The target was a bacteriocin immunity protein from Pseudomonas.

Target sequence: MQNSNIISLIKNMGISHKALIQEGLLTDTKLSHMYESEETLELEIAPGVELVFWEETLCLEMITFSFTRALNKANPGFMGMLPYPLDKIRNKRDARLLLGAPMFTKSQMDLFPTELYGWDVYQLDSSLHPEAILDIQYNEDMLVSNILISLVDKNV

Starting minibinder sequence: MRRLFLLYFFSPKSIKARAKQMAELAVKEIEEENGGDFSDEELDEMFKKFYEKYKKWFKEEAEKARKR

Predicted starting complex, target first:
Amino acid sequence: MQNSNIISLIKNMGISHKALIQEGLLTDTKLSHMYESEETLELEIAPGVELVFWEETLCLEMITFSFTRALNKANPGFMGMLPYPLDKIRNKRDARLLLGAPMFTKSQMDLFPTELYGWDVYQLDSSLHPEAILDIQYNEDMLVSNILISLVDKNV
Amino acid sequence: MRRLFLLYFFSPKSIKARAKQMAELAVKEIEEENGGDFSDEELDEMFKKFYEKYKKWFKEEAEKARKR
Repeated sequence: MQNSNIISLIKNMGISHKALIQEGLLTDTKLSHMYESEETLELEIAPGVELVFWEETLCLEMITFSFTRALNKANPGFMGMLPYPLDKIRNKRDARLLLGAPMFTKSQMDLFPTELYGWDVYQLDSSLHPEAILDIQYNEDMLVSNILISLVDKNV
Repeated sequence: MRRLFLLYFFSPKSIKARAKQMAELAVKEIEEENGGDFSDEELDEMFKKFYEKYKKWFKEEAEKARKR
């Protein structure tokens, strides 16, 4: 996936799946539920890149990047290039040096049998999107395991 | 900050994304501990069980946080 396509998807968060296809940002691929009765639909557009749509509106609400191999071992993690400065962030130290203090953070959660090792949440660079947030998730070595770029519901 | 945190971090989309990550890690850890002896169907079943567990946990945490 090209860097310019990722930037365009980020800038266009909030528009519908149909509109994204009409603008040439997505191919005509059917959205699906992961499980019955959930609020979102997902579409993997490249290895480790998933679009998340609100079921009721079919509007793009979140883009996720996974840097680790999925359970399907033939499907590697994201190997493309993120827009600056995200392309320079490999770990928690890089994130804090480049982006400063996060708006909020969560420490490790102790859940059997695995643990998540923390999240930092930032305001995304306004040149990419005026309202989206940037959510960086870490593994046990404090390397970036996932990045979520998401809209925030304003009145729920 | 507290309102933005509640609106984002505990939104259904965020809870789902985190529960998926936790379930994937849990299943990978079990698979590694057992030498990868599981069928795709067994992995999917384990994933679903962990996913539902973690999603429930996050929903409970969201309720606690809304006490303000």

All structures and effects on binding were computational predictions, and none was measured.

Round 1 changed leucine 7 to phenylalanine in helix 1 of the starting binder, where the leucine lay against target Val156. The variant's predicted affinity stayed about level with that of the parent, meaning the best design so far. Phe7 found no steady partner, suggesting that this contact mattered little, and the mutation was not kept.

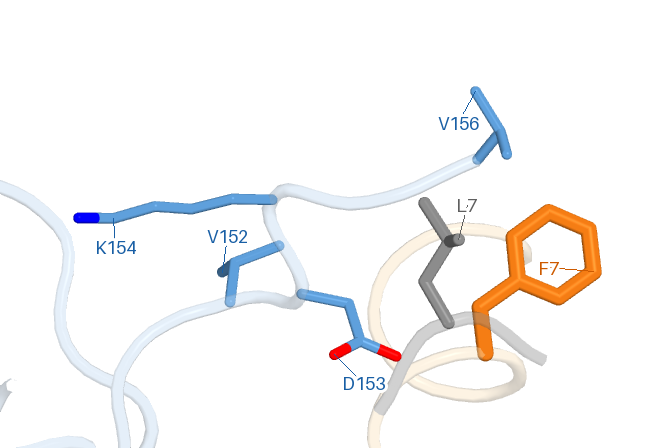
Leucine 7 to phenylalanine near target Val152 and Val156, with the old side chain gray, the new one orange and target residues blue. Only one of the repeated predictions is pictured each time, with dashes for its possible hydrogen bonds; a bond that most other predictions lack is treated as absent in the text.

Round 2 changed arginine 18 to threonine in helix 2, where the arginine touched target Trp119 and formed a salt bridge with target Asp135. With this mutation, the prediction was steady binding. Thr18 lost the bridge but still met Trp119, so the charge appeared dispensable. The parent was retained.

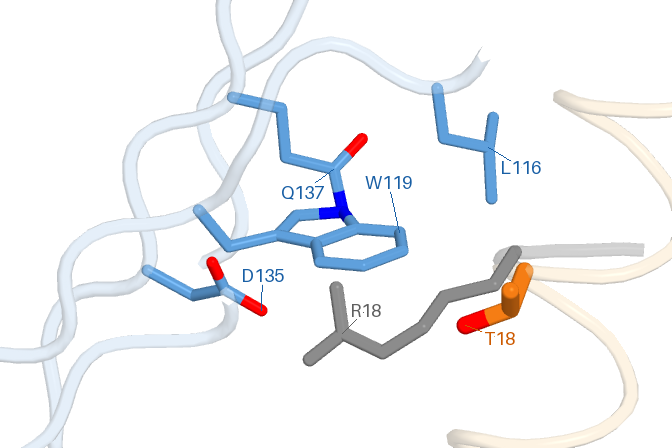
Arginine 18 to threonine, with target Trp119 and Asp135.

Round 3 changed glutamate 31 to serine, removing a helix 2 charge paired with target Lys73. The binder was expected to engage the target much as before. Ser31 made no lasting contact and was not adopted; the ion pair may have offered little over contact with water.

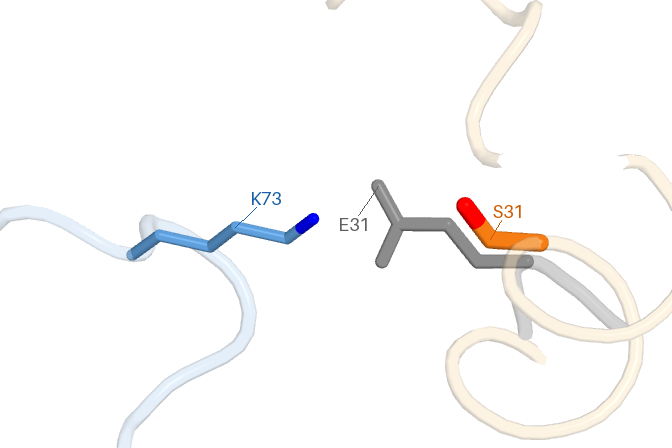
Glutamate 31 to serine, with target Lys73.

Round 4 combined serine 14 to valine with arginine 18 to valine in helix 2. The serine grazed target Met62, while the arginine engaged target Trp119 and Asp135. The computed binding call was no change. Val14 stayed marginal to Met62 and Val18 preserved the Trp119 contact, again suggesting that the salt bridge was optional. Neither was kept.

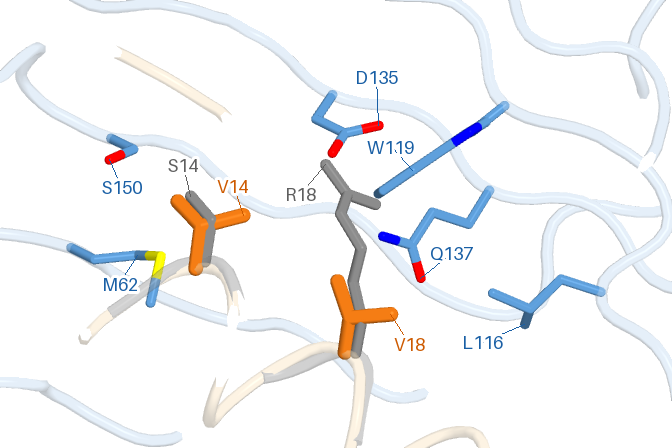
Serine 14 to valine and arginine 18 to valine, with target Met62, Trp119 and Asp135.

Round 5 paired glutamate 29 to aspartate in helix 2 with tyrosine 51 to isoleucine in helix 3. The glutamate brushed target Pro113 and Thr114; the tyrosine rested on target Met34, Tyr35 and Glu38, hydrogen bonding to the last. Modelled affinity remained near the parent's. Asp29 had no stable contact and Ile51 held only Tyr35, which may have sufficed there. The parent was retained.

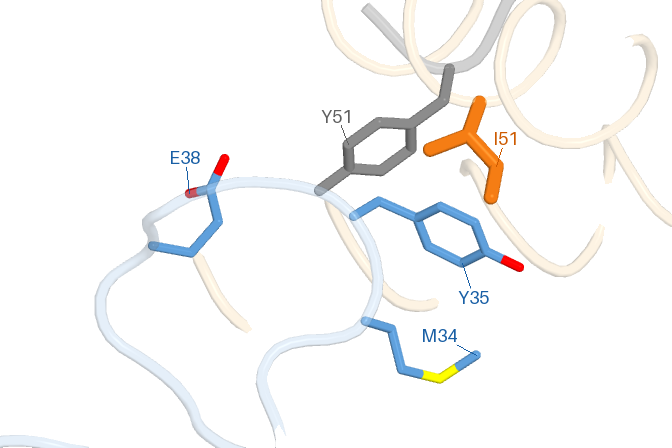
Tyrosine 51 to isoleucine, with target Met34, Tyr35 and Glu38.

Round 6 changed arginine 18 to leucine, again opposite target Trp119 and Asp135. Introducing it gave looser predicted binding, and it was discarded. Leu18 only skimmed target Gln137. Since threonine and valine had shed the salt bridge without penalty, the lost Trp119 packing was the likelier cause.

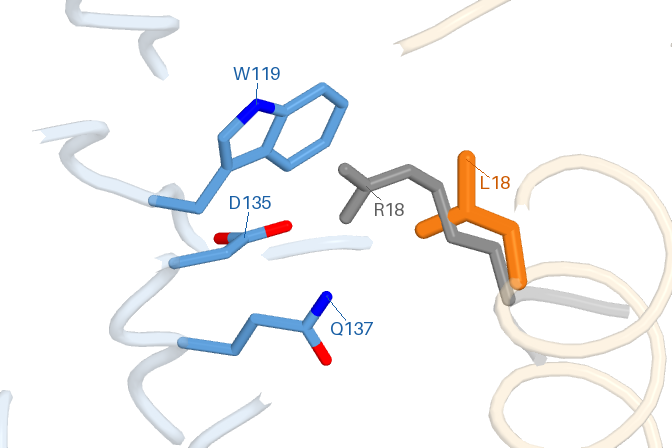
Arginine 18 to leucine, with target Trp119, Asp135 and Gln137.

Round 7 changed tyrosine 8 to leucine in helix 1. The tyrosine contacted target Ile133, Asp135, Ser150 and Val152 and hydrogen bonded to Asp135. The binder was now predicted to bind less readily, so the parent stood. Leu8 reached only target Phe104 and Ile133, and probably suffered from offering no polar group to a partly polar site.

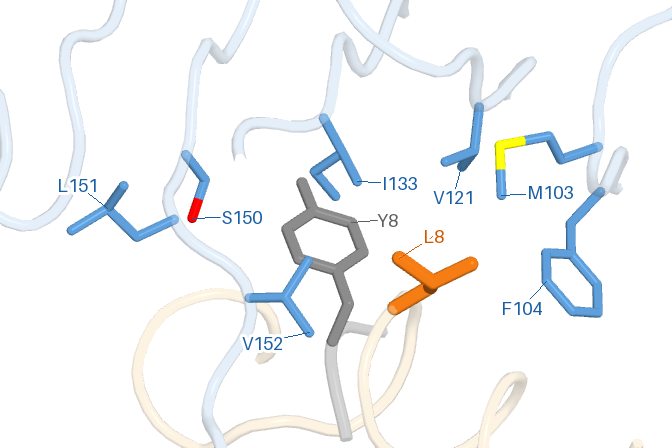
Tyrosine 8 to leucine, with target Phe104, Ile133 and Val152.

Round 8 changed phenylalanine 5 to tyrosine in helix 1, where the ring lay on target Phe104 and Lys106. The computed call was a gain, and the variant became the parent. Tyr5 preserved that packing and added a hydrogen bond to Lys106, a plausible source of the improvement.

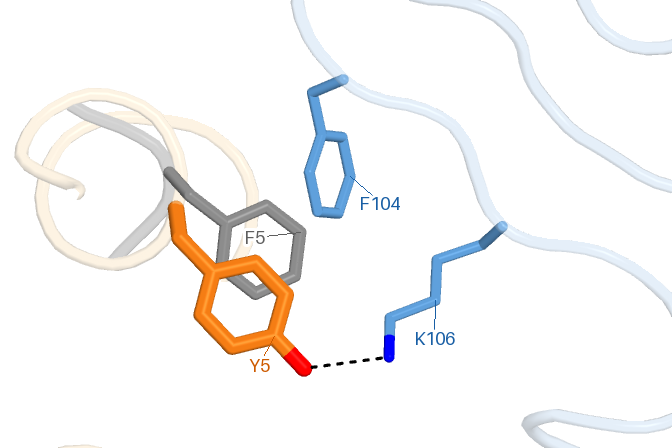
Phenylalanine 5 to tyrosine, with target Phe104 and Lys106.

Round 9 changed alanine 17 to proline within helix 2, in light contact with target Met62 and Leu148. Predicted affinity sank far below the parent's, and the alanine stayed. Pro17 pressed against Leu148, while binder Gln21 lost its hydrogen bond to target Gln137. Proline lacks the backbone amide hydrogen that a helix uses, so it may have distorted this stretch.

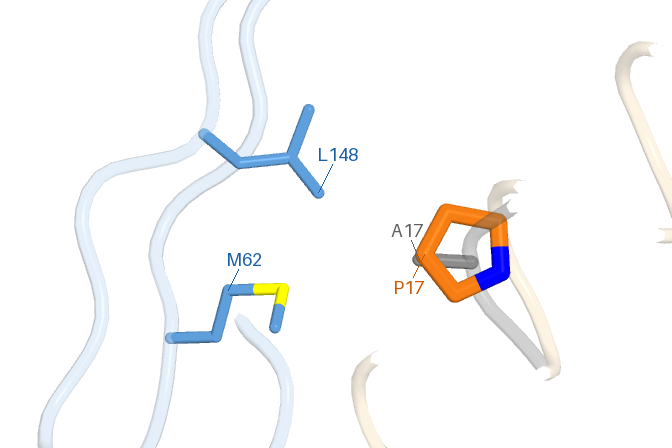
Alanine 17 to proline, with target Met62 and Leu148.

Round 10 combined tyrosine 8 to glutamine with glutamine 21 to asparagine. The tyrosine occupied the target patch around Ile133 and Asp135, and the helix 2 glutamine hydrogen bonded to target Trp119, Gln137 and Asn146. Together the mutations gave tighter predicted binding, and both were carried forward. Gln8 met target Ile133, Val152 and Asp153, hydrogen bonding to the Asp153 backbone, while Asn21 held only Asn146. The binder shifted, and its Tyr5 traded the Phe104 packing and Lys106 hydrogen bond for target Met103, Val121 and Gln123. The new seating may have helped, but neither mutation could be credited alone.

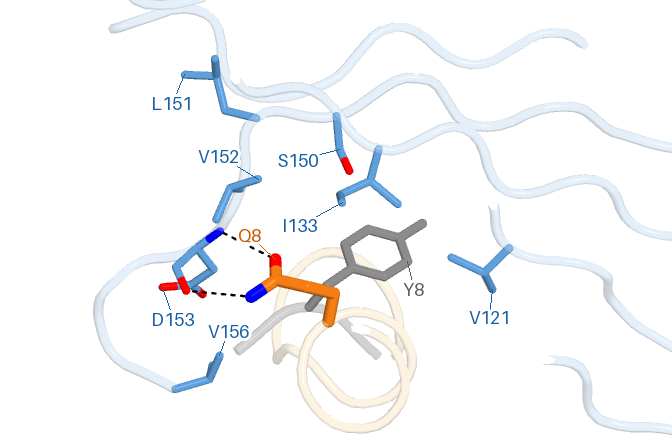
Tyrosine 8 to glutamine, with target Ile133, Val152 and Asp153.

Round 11 changed lysine 55 to threonine in helix 3, where the lysine formed a salt bridge with target Glu38. The variant was expected to bind as before and was set aside. Thr55 had no consistent partner, and binder Lys20 took over from Lys16 in pairing with target Glu42, suggesting that this acidic patch accepted several arrangements.

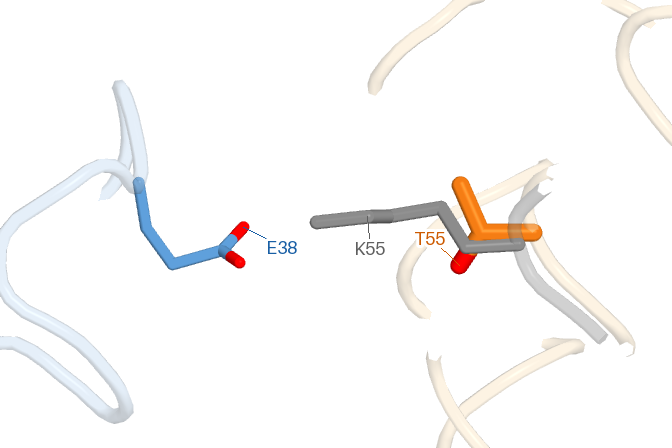
Lysine 55 to threonine, with target Glu38.

Round 12 changed glutamine 8 to threonine, shortening the side chain that reached target Ile133, Val152 and Asp153. The computed call was a loss, and glutamine was retained. Thr8 touched Ile133 and Val152 but made no hydrogen bond to Asp153, although the backbone of binder Leu7 gained one. Binder Tyr5 also slipped back to target Phe104. As with leucine, position 8 seemed to miss a long hydrogen-bonding side chain.

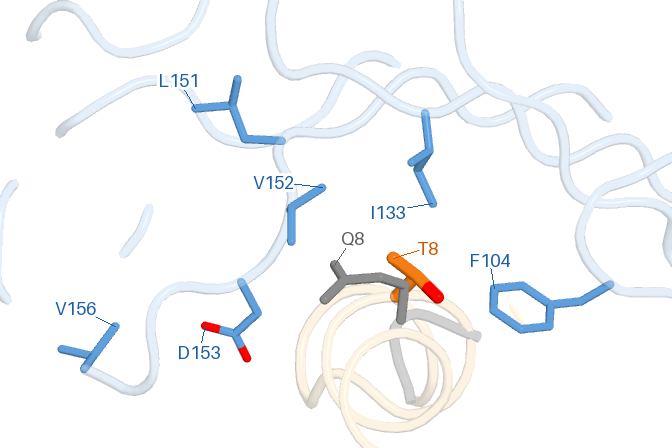
Glutamine 8 to threonine, with target Ile133, Val152 and Asp153.

Round 13 changed arginine 2 to glutamate at the start of helix 1, on the fringe of target Met103, Phe104 and Thr105. Predicted affinity held level, leaving the parent in place. Glu2 settled against Phe104, and the charge here appeared unimportant.

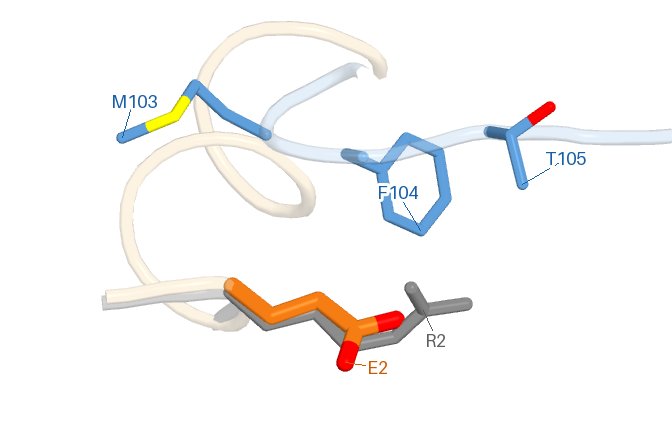
Arginine 2 to glutamate, with target Met103, Phe104 and Thr105.

Round 14 changed lysine 13 to isoleucine in helix 2. The lysine paired with target Glu61, lay on Met62 and hydrogen bonded to the Leu151 backbone. With isoleucine introduced, modelled binding was steady. Ile13 nestled among target Thr40, Val52, Trp54, Glu61 and Met62, so nonpolar packing probably offset the lost polar bonds. It was not carried forward.

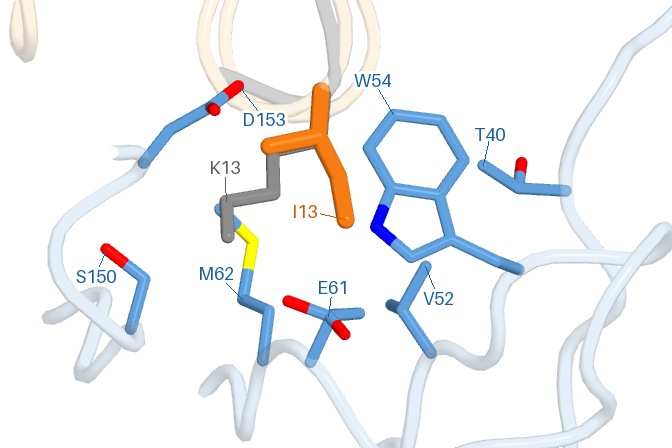
Lysine 13 to isoleucine, with target Val52, Trp54, Glu61 and Met62.

Round 15 changed alanine 26 to proline farther along helix 2, where the alanine just reached target Thr114. The binder was predicted to bind as readily as the parent, which was kept. Pro26 made no steady contact, and the contacts did not explain why proline was tolerated here.

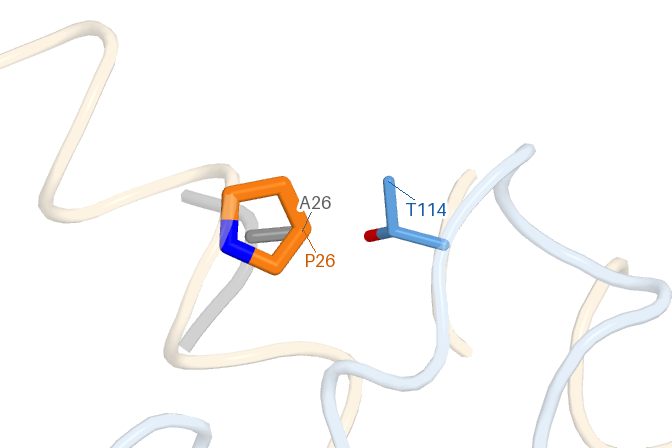
Alanine 26 to proline, with target Thr114.

Round 16 changed leucine 25 to alanine in helix 2, where the leucine made glancing contact with target Thr68, Leu116 and Gln137. The computed binding call was a gain, making this variant the parent. Ala25 merely brushed target Tyr117. Removing poorly accommodated bulk may have helped, but no new contact accounted for the result.

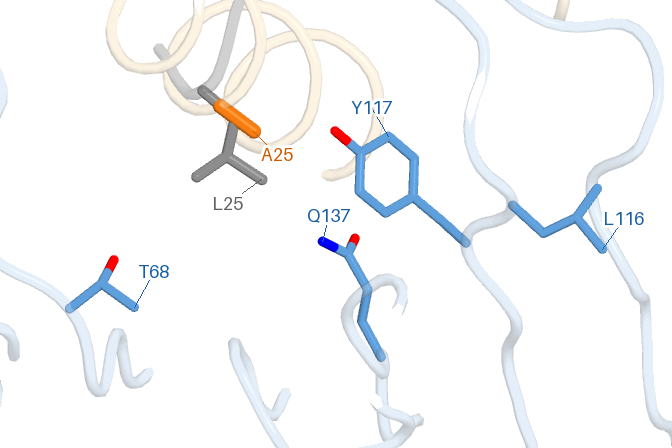
Leucine 25 to alanine, with target Thr68, Leu116, Tyr117 and Gln137.

Round 17 changed alanine 26 to lysine, at a site that now rested on target Pro113. Expected affinity stayed close to the parent's, and alanine was retained. Lys26 only grazed Pro113, which, like the proline result, suggested a permissive position.

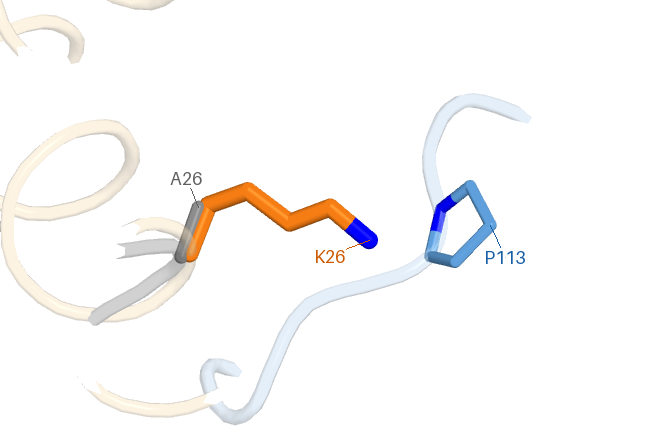
Alanine 26 to lysine, with target Pro113.

Round 18 repeated arginine 2 to glutamate, with the arginine now lying against target Phe104. The mutation again gave steady predicted binding and was not kept. Glu2 made the same contact, presumably through the aliphatic stem that both residues share.

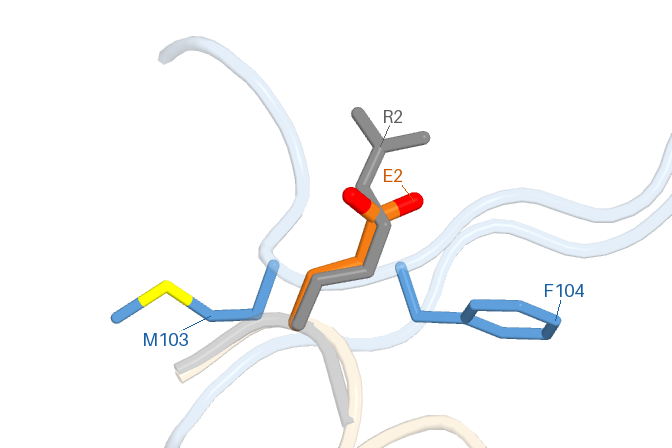
Arginine 2 to glutamate, with target Met103 and Phe104.

Round 19 changed lysine 28 to leucine in helix 2. The lysine hydrogen bonded to target Thr68 and the Arg69 backbone and leaned on target Arg69 and Leu71. The variant was predicted to bind much as before, so the parent stood. Leu28 retained the packing without the hydrogen bonds, implying that they added little.

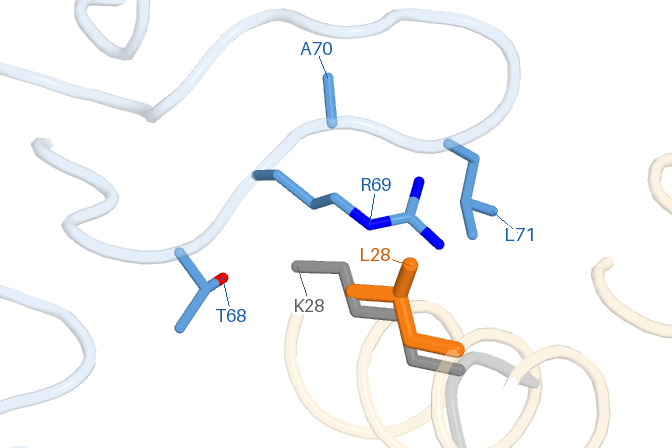
Lysine 28 to leucine, with target Thr68, Arg69 and Leu71.

The best design came from round 16 and carried phenylalanine 5 to tyrosine, tyrosine 8 to glutamine, glutamine 21 to asparagine and leucine 25 to alanine. It was predicted to bind far better than the starting design, with a confidently modelled interface.

Final sequence: MRRLYLLQFFSPKSIKARAKNMAEAAVKEIEEENGGDFSDEELDEMFKKFYEKYKKWFKEEAEKARKR

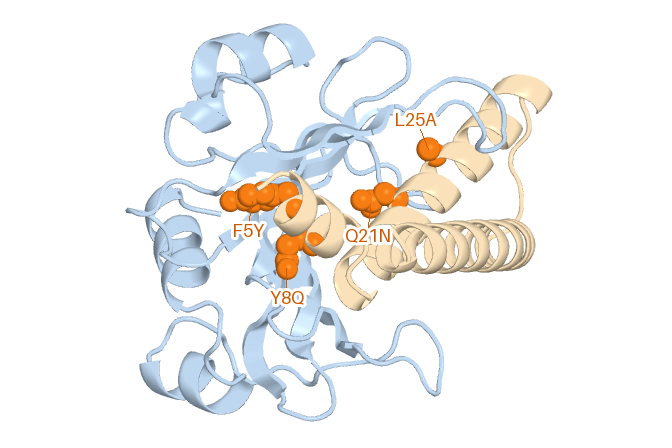
The final complex, with the target pale blue, the binder pale orange and the mutated side chains as orange spheres.

Overall, the predictions favored a helix 1 that combined packing with polar groups. Tyrosine was preferred to phenylalanine at position 5 and ended against target Met103, Val121, Tyr122, Gln123 and Ile133. Position 8 did best with a long side chain able to hydrogen bond, with glutamine favored in the company of Asn21. In helix 2, they favored alanine at 17 and 25 and a residue at 18 that maintained contact with target Trp119, whether charged or not. Binder Phe9, Phe47, Trp57 and Phe58 covered largely nonpolar target surface, and binder Lys16 and Lys20 met target Glu38, Glu42 and Glu50, although these positions were never varied.

The salt bridges from binder positions 13, 18, 31 and 55 each appeared expendable, and positions 2, 7, 26 and 28 tolerated the replacements tried. The predictions argued against leucine or threonine at 8, leucine at 18 or 25 and, most strongly, proline at 17.